# A nanobody against a DUF1176 domain-containing protein

The target, a DUF1176 domain-containing protein from Alphaproteobacteria: MRVIPSLILTLSLATPALAQTEPPLDNTEVPSQFIDDRSSPERVVTSLYNAIDRREYLRGWSYFAPDTAPDYDTFRDGYETTEKVELRLGEVHSEGAAGSVYSLVPVALRATDADGTETVFAGCYRLTQVQPAAQDTPPFRPIQIDEGKLDPSDQPFDQAMGTCDEP

The starting binder, a nanobody of 116 residues: QVQLQESGGGLVQPGGSLRLSCAASGDISNLFAAGWYRQSPGKQRELVATITSSGRTDHVYSVKGRFTISRENAKNAWYLQMNSLKPEDTGVYYCHAFFRLGSFSWGQGTQVTVSS

Co-folded model of the target and the binder:
């Protein structure tokens, strides 16, 4: 009695499982993470430096209010020598007035240049949110940065933090 | 904190000249670019001229050959020499400082009016 082994050899091309590097939620890590989050003042600031650290300068520029940002070419060129930016946030304070929310976001930054030089900065960002429910005329105005004041700091990055002036 | 103060605006006849000055107070050691912007009535603020920390200058096409931006590092100041002024040059002129890492300052503006 003949036994016929029908062996169908299916070559399965095993797709190598590429390690999916999911970046951390904060933007102080390796710049493979994409973060574009406009849901709060602190997330806008986080998204700004996420964009800068990823070299996505047009996205970074888009977080600024139109009348306060420099022209795009000047903005982009200001980061030309910057290889890495690390962000720390301080305590955010917000105050509502006349259908808007104004927020002060204390920051500390560490910038690493192409030559490896590190510089620490501390300061404050102001952001404005015109309440979405109060907007009925184009264009829609998202949460935007309308002031940014940073100074060099002699403190180590893990100790540096800006102070926001309040009344 | 860096604060900017403009001076030198005013009323001038067509063909006249003005020199705008911007004085910066505070530490500008990380200044990347200084500039002048203007806003005409009913229009958005527009770039006029920039000067970078390396000394590279750019001027918008409508002012090339008439306006010259310059910088005086010893005084923490920059200037806009405006020659051959036209009525279209009328507006509020703002000085601007852009620093590495995205901080910036605006002046309060100075009025320039060109009319016969």
């Amino acid at each position: 009695m003949r036994v016929i082994p029908s062996l169908i050899l299916t070559l399965s091309l095993a797709t190598p499982a590429l390690a999916q590097t999911e970046p951390p939620l904060d933007n102080t890590e390796v710049p493979s993470q994409f973060i574009d989050d406009r849901s709060s003042p602190e997330r806008v600031v986080t998204s700004l430096y996420n964009a800068i650290d990823r070299r996505e300068y047009l996205r970074g520029w888009s977080y600024f209010a139109p009348d306060t940002a420099p022209d795009y070419d000047t903005f982009r060129d200001g980061y030309e020598t910057t290889e890495k930016v690390e962000l720390r946030l301080g305590e955010v304070h917000s105050e509502g007035a006349a259908g808007s929310v104004y927020s002060l976001v204390p920051v500390a930054l560490r910038a690493t240049d192409a030559d490896g030089t590190e510089t620490v900065f501390a300061g404050c960002y102001r952001l404005t949110q015109v309440q979405p429910a109060a907007q009925d005329t184009p264009p829609f105005r998202p949460i935007q940065i309308d002031e940014g004041k940073l100074d060099p700091s002699d403190q180590p990055f893990d100790q540096a933090m800006g102070t926001c002036d309040e009344p | 904190q860096v604060q900017l103060q403009e001076s030198g605006g005013g009323l001038v006849q067509p063909g006249g000249s003005l020199r705008l000055s911007c004085a910066a107070s505070g530490d500008i050691s990380n200044l990347f670019a200084a500039g002048w912007y203007r806003q005409s009535p009913g229009k958005q603020r527009e770039l006029v001229a920039t000067i970078t920390s390396s000394g590279r200058t750019d001027h918008v096409y409508s002012v090339k050959g008439r306006f010259t931006i310059s910088r005086e590092n010893a005084k923490n100041a920059w200037y806009l020499q405006m020659n051959s002024l036209k009525p279209e040059d009328t507006g509020v002129y703002y000085c601007h400082a852009f620093f590495r890492l995205g901080s910036f300052s605006w002046g309060q503006g100075t009025q320039v009016t060109v009319s016969s």

Numbering runs sequentially along each chain and follows no antibody scheme. Nothing is measured in a laboratory: structures are predicted, and each effect is computed from the modelled interface.

The target site combines helices (Tyr49, Phe75, Tyr79), strands (Asp113, Phe121, Gly148 to Pro152) and loops (Phe64, Asp67 to Asp71). The binder meets it mainly through CDR3, with CDR1 and framework residues alongside. Each variant is made from, and compared with, the best design so far, called the template.

## The middle of CDR3

The first variant is S54D/R100K/G102P. Binder Ser54, in CDR2, has no steady contact, Arg100 forms a salt bridge with target Asp113, and the Gly102 backbone hydrogen-bonds to target Tyr79. With these mutations, the predicted hold on the target tightens, and the variant becomes the template.

Lys100 keeps the salt bridge and adds target Gly78, Tyr79 and Thr81. Pro102 nestles among target Leu48, Tyr49, Phe64, Phe75 and Tyr79, its backbone bonding to Tyr125. Binder Asp54 still lacks a partner. Filling a hydrophobic pocket with a rigid ring plausibly helps, although no mutation is isolated here.

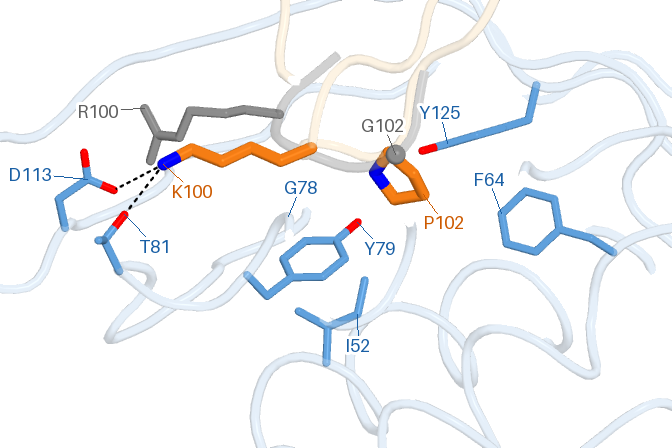
G102P and R100K near target Phe64, Tyr79, Asp113 and Tyr125, with old side chains gray, new ones orange and target residues blue. The close-ups each come from a single predicted structure, whose polar contacts are dashed; the text follows the consensus of the predictions, so the two can differ.

In F98L/L101W/S103R, Phe98 starts against target Pro70, Thr74 and Phe75, and Leu101 against target Leu109, Phe121 and Leu150. Ser103 hydrogen-bonds to the target backbone at Gly148 and Leu150. The predicted consequence is greatly weakened binding, so the template stays. The variant cannot be placed reliably, leaving no contacts to explain the loss.

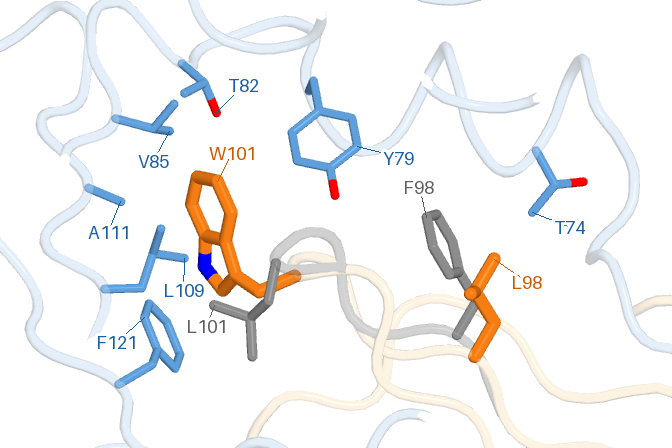
L101W and F98L near target Thr74, Tyr79, Leu109 and Phe121.

## CDR1 and the helix face

D27E lengthens an acidic CDR1 residue that only grazes target Pro152. Computed against the template, the outcome is about flat, and Asp27 is kept. Glu27 brushes target Asp151 and Pro152, probably too lightly to matter.

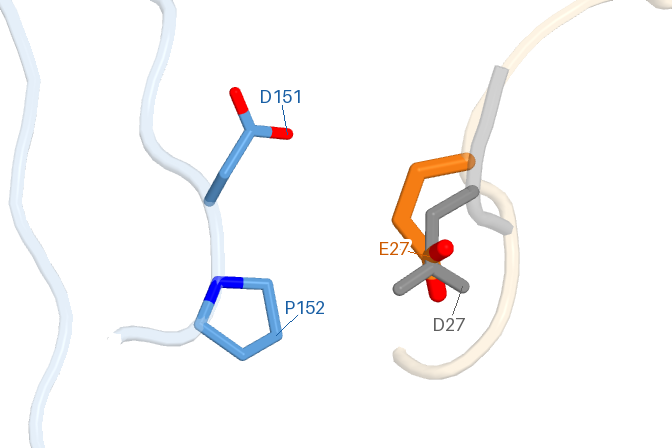
D27E beside target Asp151 and Pro152.

D27S/F32G/F98G changes the same peripheral residue and removes the rings of Phe32, which rests on target Asp77 and Gly78, and Phe98, on target Pro70, Thr74 and Phe75. It yields a binder predicted to grip far less firmly, and is discarded. No dependable complex emerges. Lost aromatic packing and floppier loops are both possible causes.

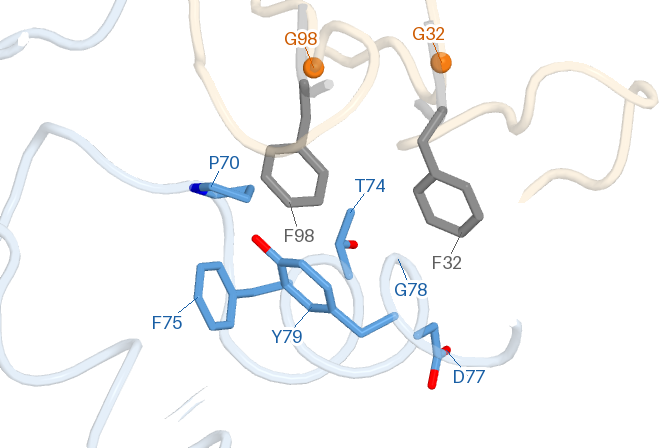
F98G and F32G laid onto the template's pose, near target Pro70, Phe75, Asp77 and Gly78.

## CDR3 beside the target loop

F104Y adds a hydroxyl to a binder ring lying against target Phe64, Thr68, Glu147 and Gly148, with its backbone bonded to that of Gly148. With F104Y, the modelled hold loosens, and Phe104 stays. Tyr104 keeps the backbone bond and most packing, but binder Lys100 loses its bond to target Tyr79. Accommodating the hydroxyl may shift CDR3.

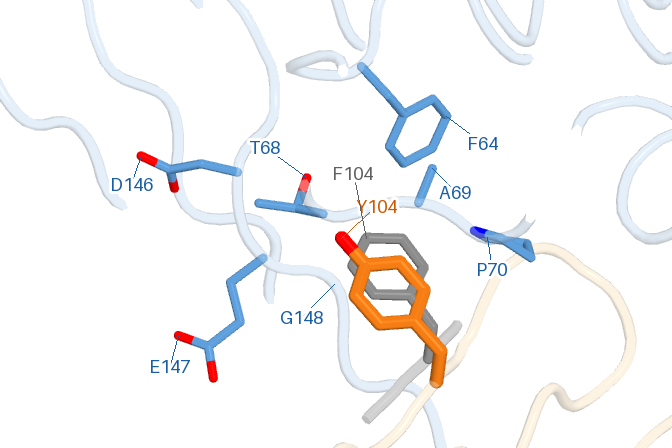
F104Y among target Phe64, Thr68, Glu147 and Gly148.

F104L offers the same target residues a branched aliphatic side chain. The expected consequence is much weaker binding, and the template is retained. The binder's position becomes uncertain, so a need for the flat ring can only be inferred.

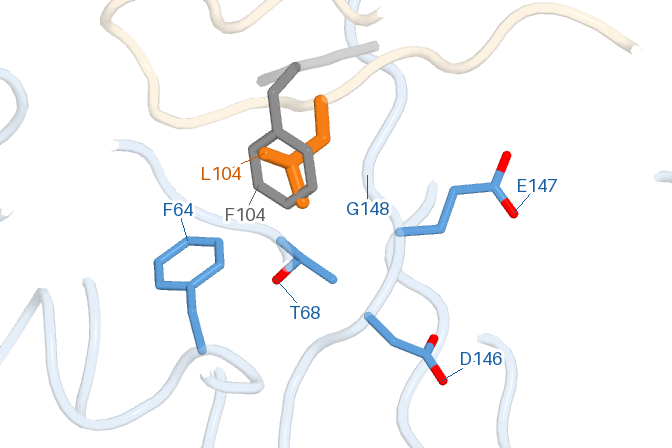
F104L near target Phe64, Thr68 and Gly148.

## The hydrophobic pocket and its rim

P102L replaces the binder proline seated among target Leu48, Tyr49, Phe64, Phe75 and Tyr79. Computed against the template, the outcome is negative for binding, so Pro102 remains. Leucine touches the same residues, but its backbone bonds to target Tyr79 instead of Tyr125, and neighbouring binder residues lose some packing. Proline probably shapes the loop as well as filling the pocket.

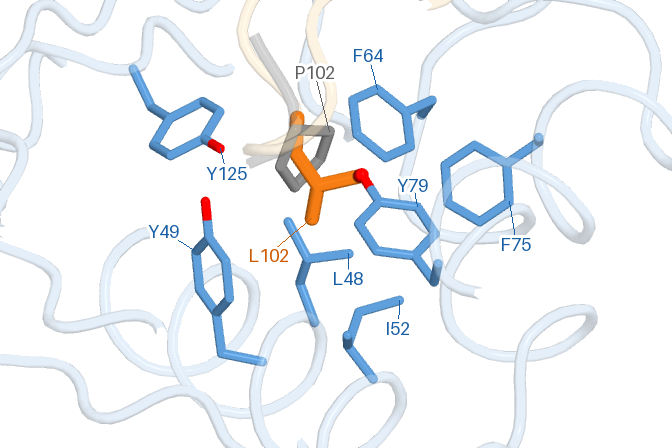
P102L among target Leu48, Tyr49, Phe64, Phe75, Tyr79 and Tyr125.

L101A shortens a side chain touching target Leu109, Phe121 and Leu150, at a position whose backbone bonds to target Tyr49. It yields a binder predicted to grip far more firmly, which becomes the template. Ala101 gives up target Leu109 but keeps the other contacts. The contacts alone do not explain so large a gain, though a smaller side chain may let the loop settle with less strain.

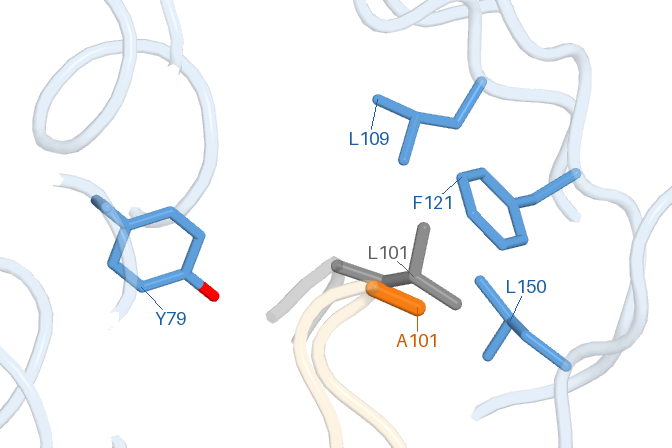
L101A near target Tyr79, Leu109, Phe121 and Leu150.

F32Y adds a hydroxyl to the CDR1 ring, which now rests on target Gly78 and Tyr79. With F32Y, the predicted hold tightens, and the mutation joins the template. Tyr32 lies against target Asp77 and Gly78 and hydrogen-bonds to the Asp77 backbone, while framework Tyr37 gains a bond to target Asp71. Tyrosine likely suits this rim because it adds a polar anchor while keeping an aromatic face.

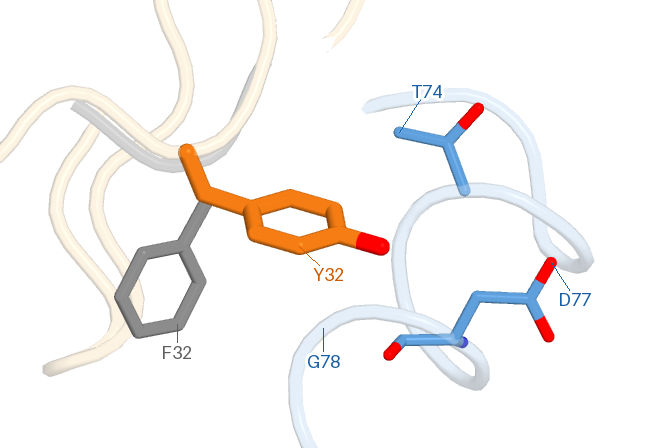
F32Y near target Thr74, Asp77 and Gly78, with the old binder laid onto the new pose.

## Between the target loop and strand

F104I replaces the ring that now contacts target Phe64, Thr68, Ala69 and Pro70. The computed consequence is greatly weakened binding, and the mutation is dropped. Ile104 keeps the backbone bond to target Gly148 but loses Thr68 and Ala69. Binder Tyr37 and Arg45 also lose contacts with that target loop, suggesting that a branched side chain supports it less well than a broad ring.

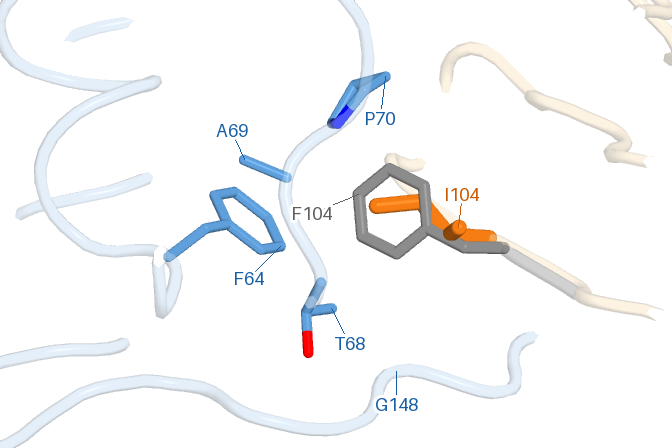
F104I near target Phe64, Thr68, Ala69, Pro70 and Gly148.

T50S/S103D/F104R alters CDR2 Thr50, which just reaches target Asp71 and Thr74. It also puts charges in place of Ser103, bonded to the target strand, and Phe104, against the target loop. Computed against the template, the outcome is strongly negative, and nothing is carried forward. No trustworthy pose results. Burying charges may be costly, but the mutations' effects cannot be separated.

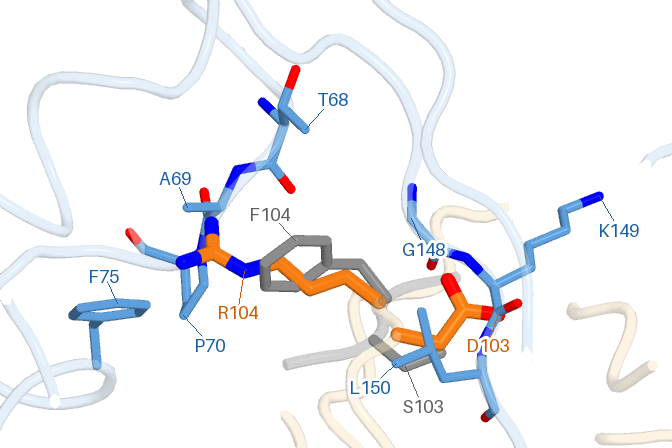
F104R and S103D laid onto the template's pose, near target Thr68, Pro70, Gly148 and Leu150.

## CDR3 across the pocket and strand

A101Y puts a large ring where alanine touches target Phe121 and Leu150. It yields a binder expected to grip far less firmly, so Ala101 stays. Tyr101 reaches target Tyr79, Thr82, Val85, Leu109, Ala111 and Phe121 and bonds to Asp113, but binder Lys100 loses target Gly78 and Tyr79. The bulk probably displaces the loop, so touching more residues need not mean fitting better.

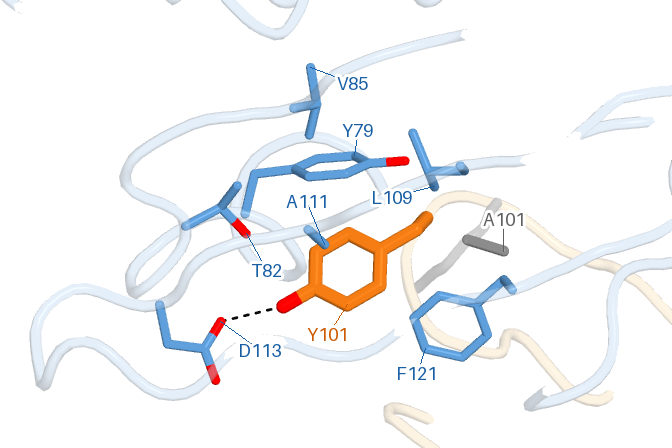
A101Y among target Tyr79, Thr82, Val85, Leu109, Asp113 and Phe121.

P102L is now made on the template carrying Ala101 and Tyr32, where proline occupies the same pocket as before. With it, the modelled hold loosens sharply, and proline is kept. Leu102 trades target Phe64 for Ile52, and its backbone bonds to both Tyr79 and Tyr125. Since the Tyr125 bond survives this time, proline's shape and rigidity better explain the two results.

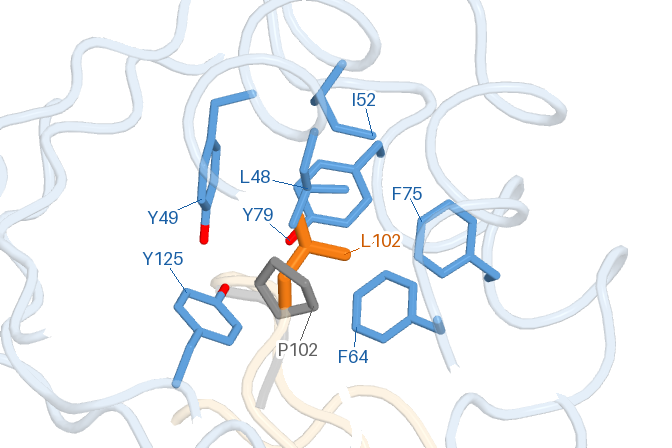
P102L near target Tyr49, Ile52, Phe64, Tyr79 and Tyr125.

A101V adds two methyl groups to the alanine facing target Phe121 and Leu150. The predicted consequence is much weaker binding, leaving the template unchanged. Val101 also reaches target Leu109, while binder Asn30 loses target Pro152 and binder Trp106 loses target Asp67. Even modest bulk here seems to alter how the whole binder sits.

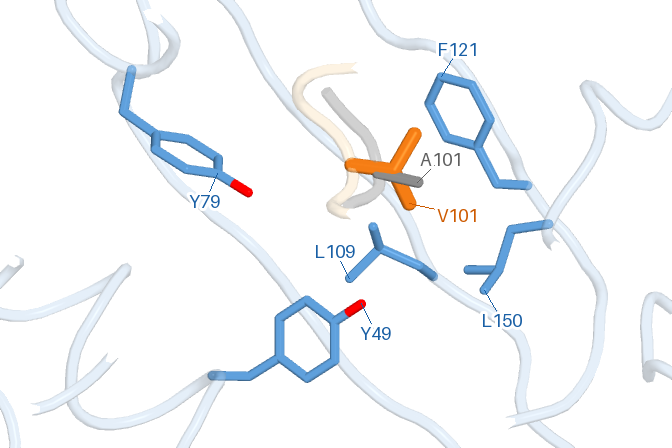
A101V near target Tyr49, Leu109, Phe121 and Leu150.

S103Q lengthens the polar residue bonded to the target backbone at Gly148 and Leu150. Computed against the template, the outcome is strongly negative, and Ser103 is retained. Gln103 lies along target Gly148 to Leu150 but bonds only to Leu150, and binder Phe104 loses its backbone bond to target Gly148. The longer side chain likely disturbs the close pairing of the chains.

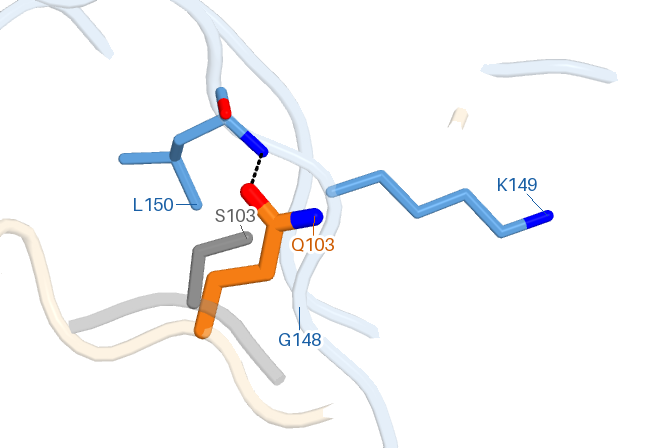
S103Q beside target Gly148, Lys149 and Leu150.

K100R/P102F/S103G changes the lysine paired with target Asp113, the proline in the pocket and the serine on the target strand. It yields a binder predicted to grip far less firmly, and is set aside. Arg100 has no lasting contact, Phe102 meets target Tyr49, Ile52, Tyr79, Leu109 and Leu150, and Gly103 only skims the strand. Arginine formed the salt bridge in the starting design, so its detachment here may reflect a loop rearranged by the neighbouring mutations.

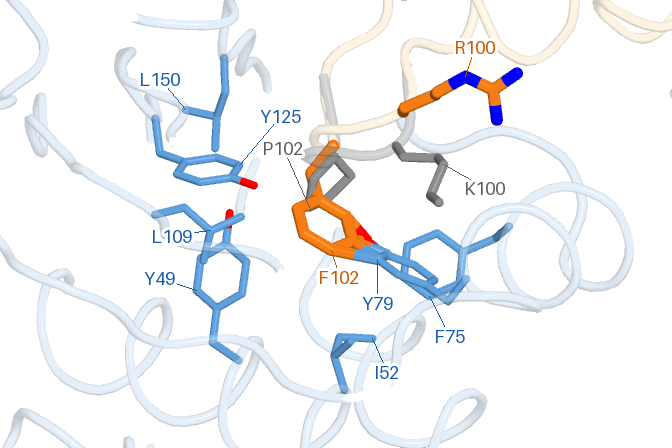
P102F and K100R with target Tyr49, Ile52, Tyr79, Leu109 and Leu150.

## The whole interface

The best design carries F32Y/S54D/R100K/L101A/G102P and is predicted to bind far better than the start, with a confidently modelled interface.

Its sequence: QVQLQESGGGLVQPGGSLRLSCAASGDISNLYAAGWYRQSPGKQRELVATITSDGRTDHVYSVKGRFTISRENAKNAWYLQMNSLKPEDTGVYYCHAFFKAPSFSWGQGTQVTVSS

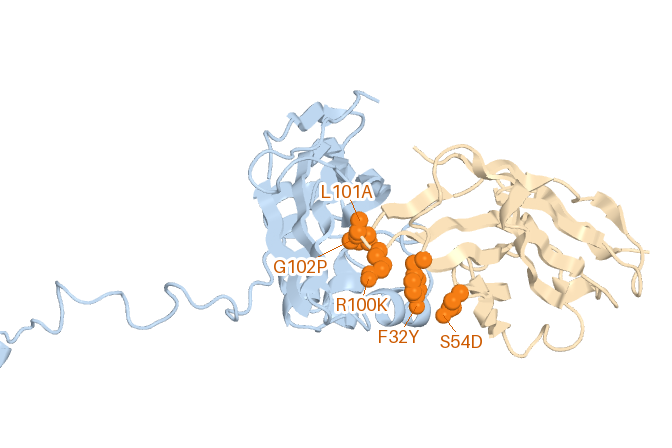
The final complex, with the target pale blue, the binder pale orange and side chains that differ from the start as orange spheres.

The predictions favor a compact CDR3 that fits closely against the target. They prefer alanine at binder position 101, proline at 102 in the aromatic pocket, serine at 103 bonding to the target strand, and phenylalanine at 104 against the target loop. In CDR1, they favor a tyrosine at 32 that can bond to the backbone of target Asp77.

Binder Lys100, paired with target Asp113, and binder Phe98, against target Pro70 and the helix, also carry the interface, although neither is tested alone. Framework Tyr37, Arg45 and Trp106 line the target loop. There is little evidence that binder positions 27 and 54 matter.

The predictions argue against side chains larger than alanine at 101, leucine at 102, a long side chain at 103, and aliphatic or hydroxyl-bearing replacements for Phe104.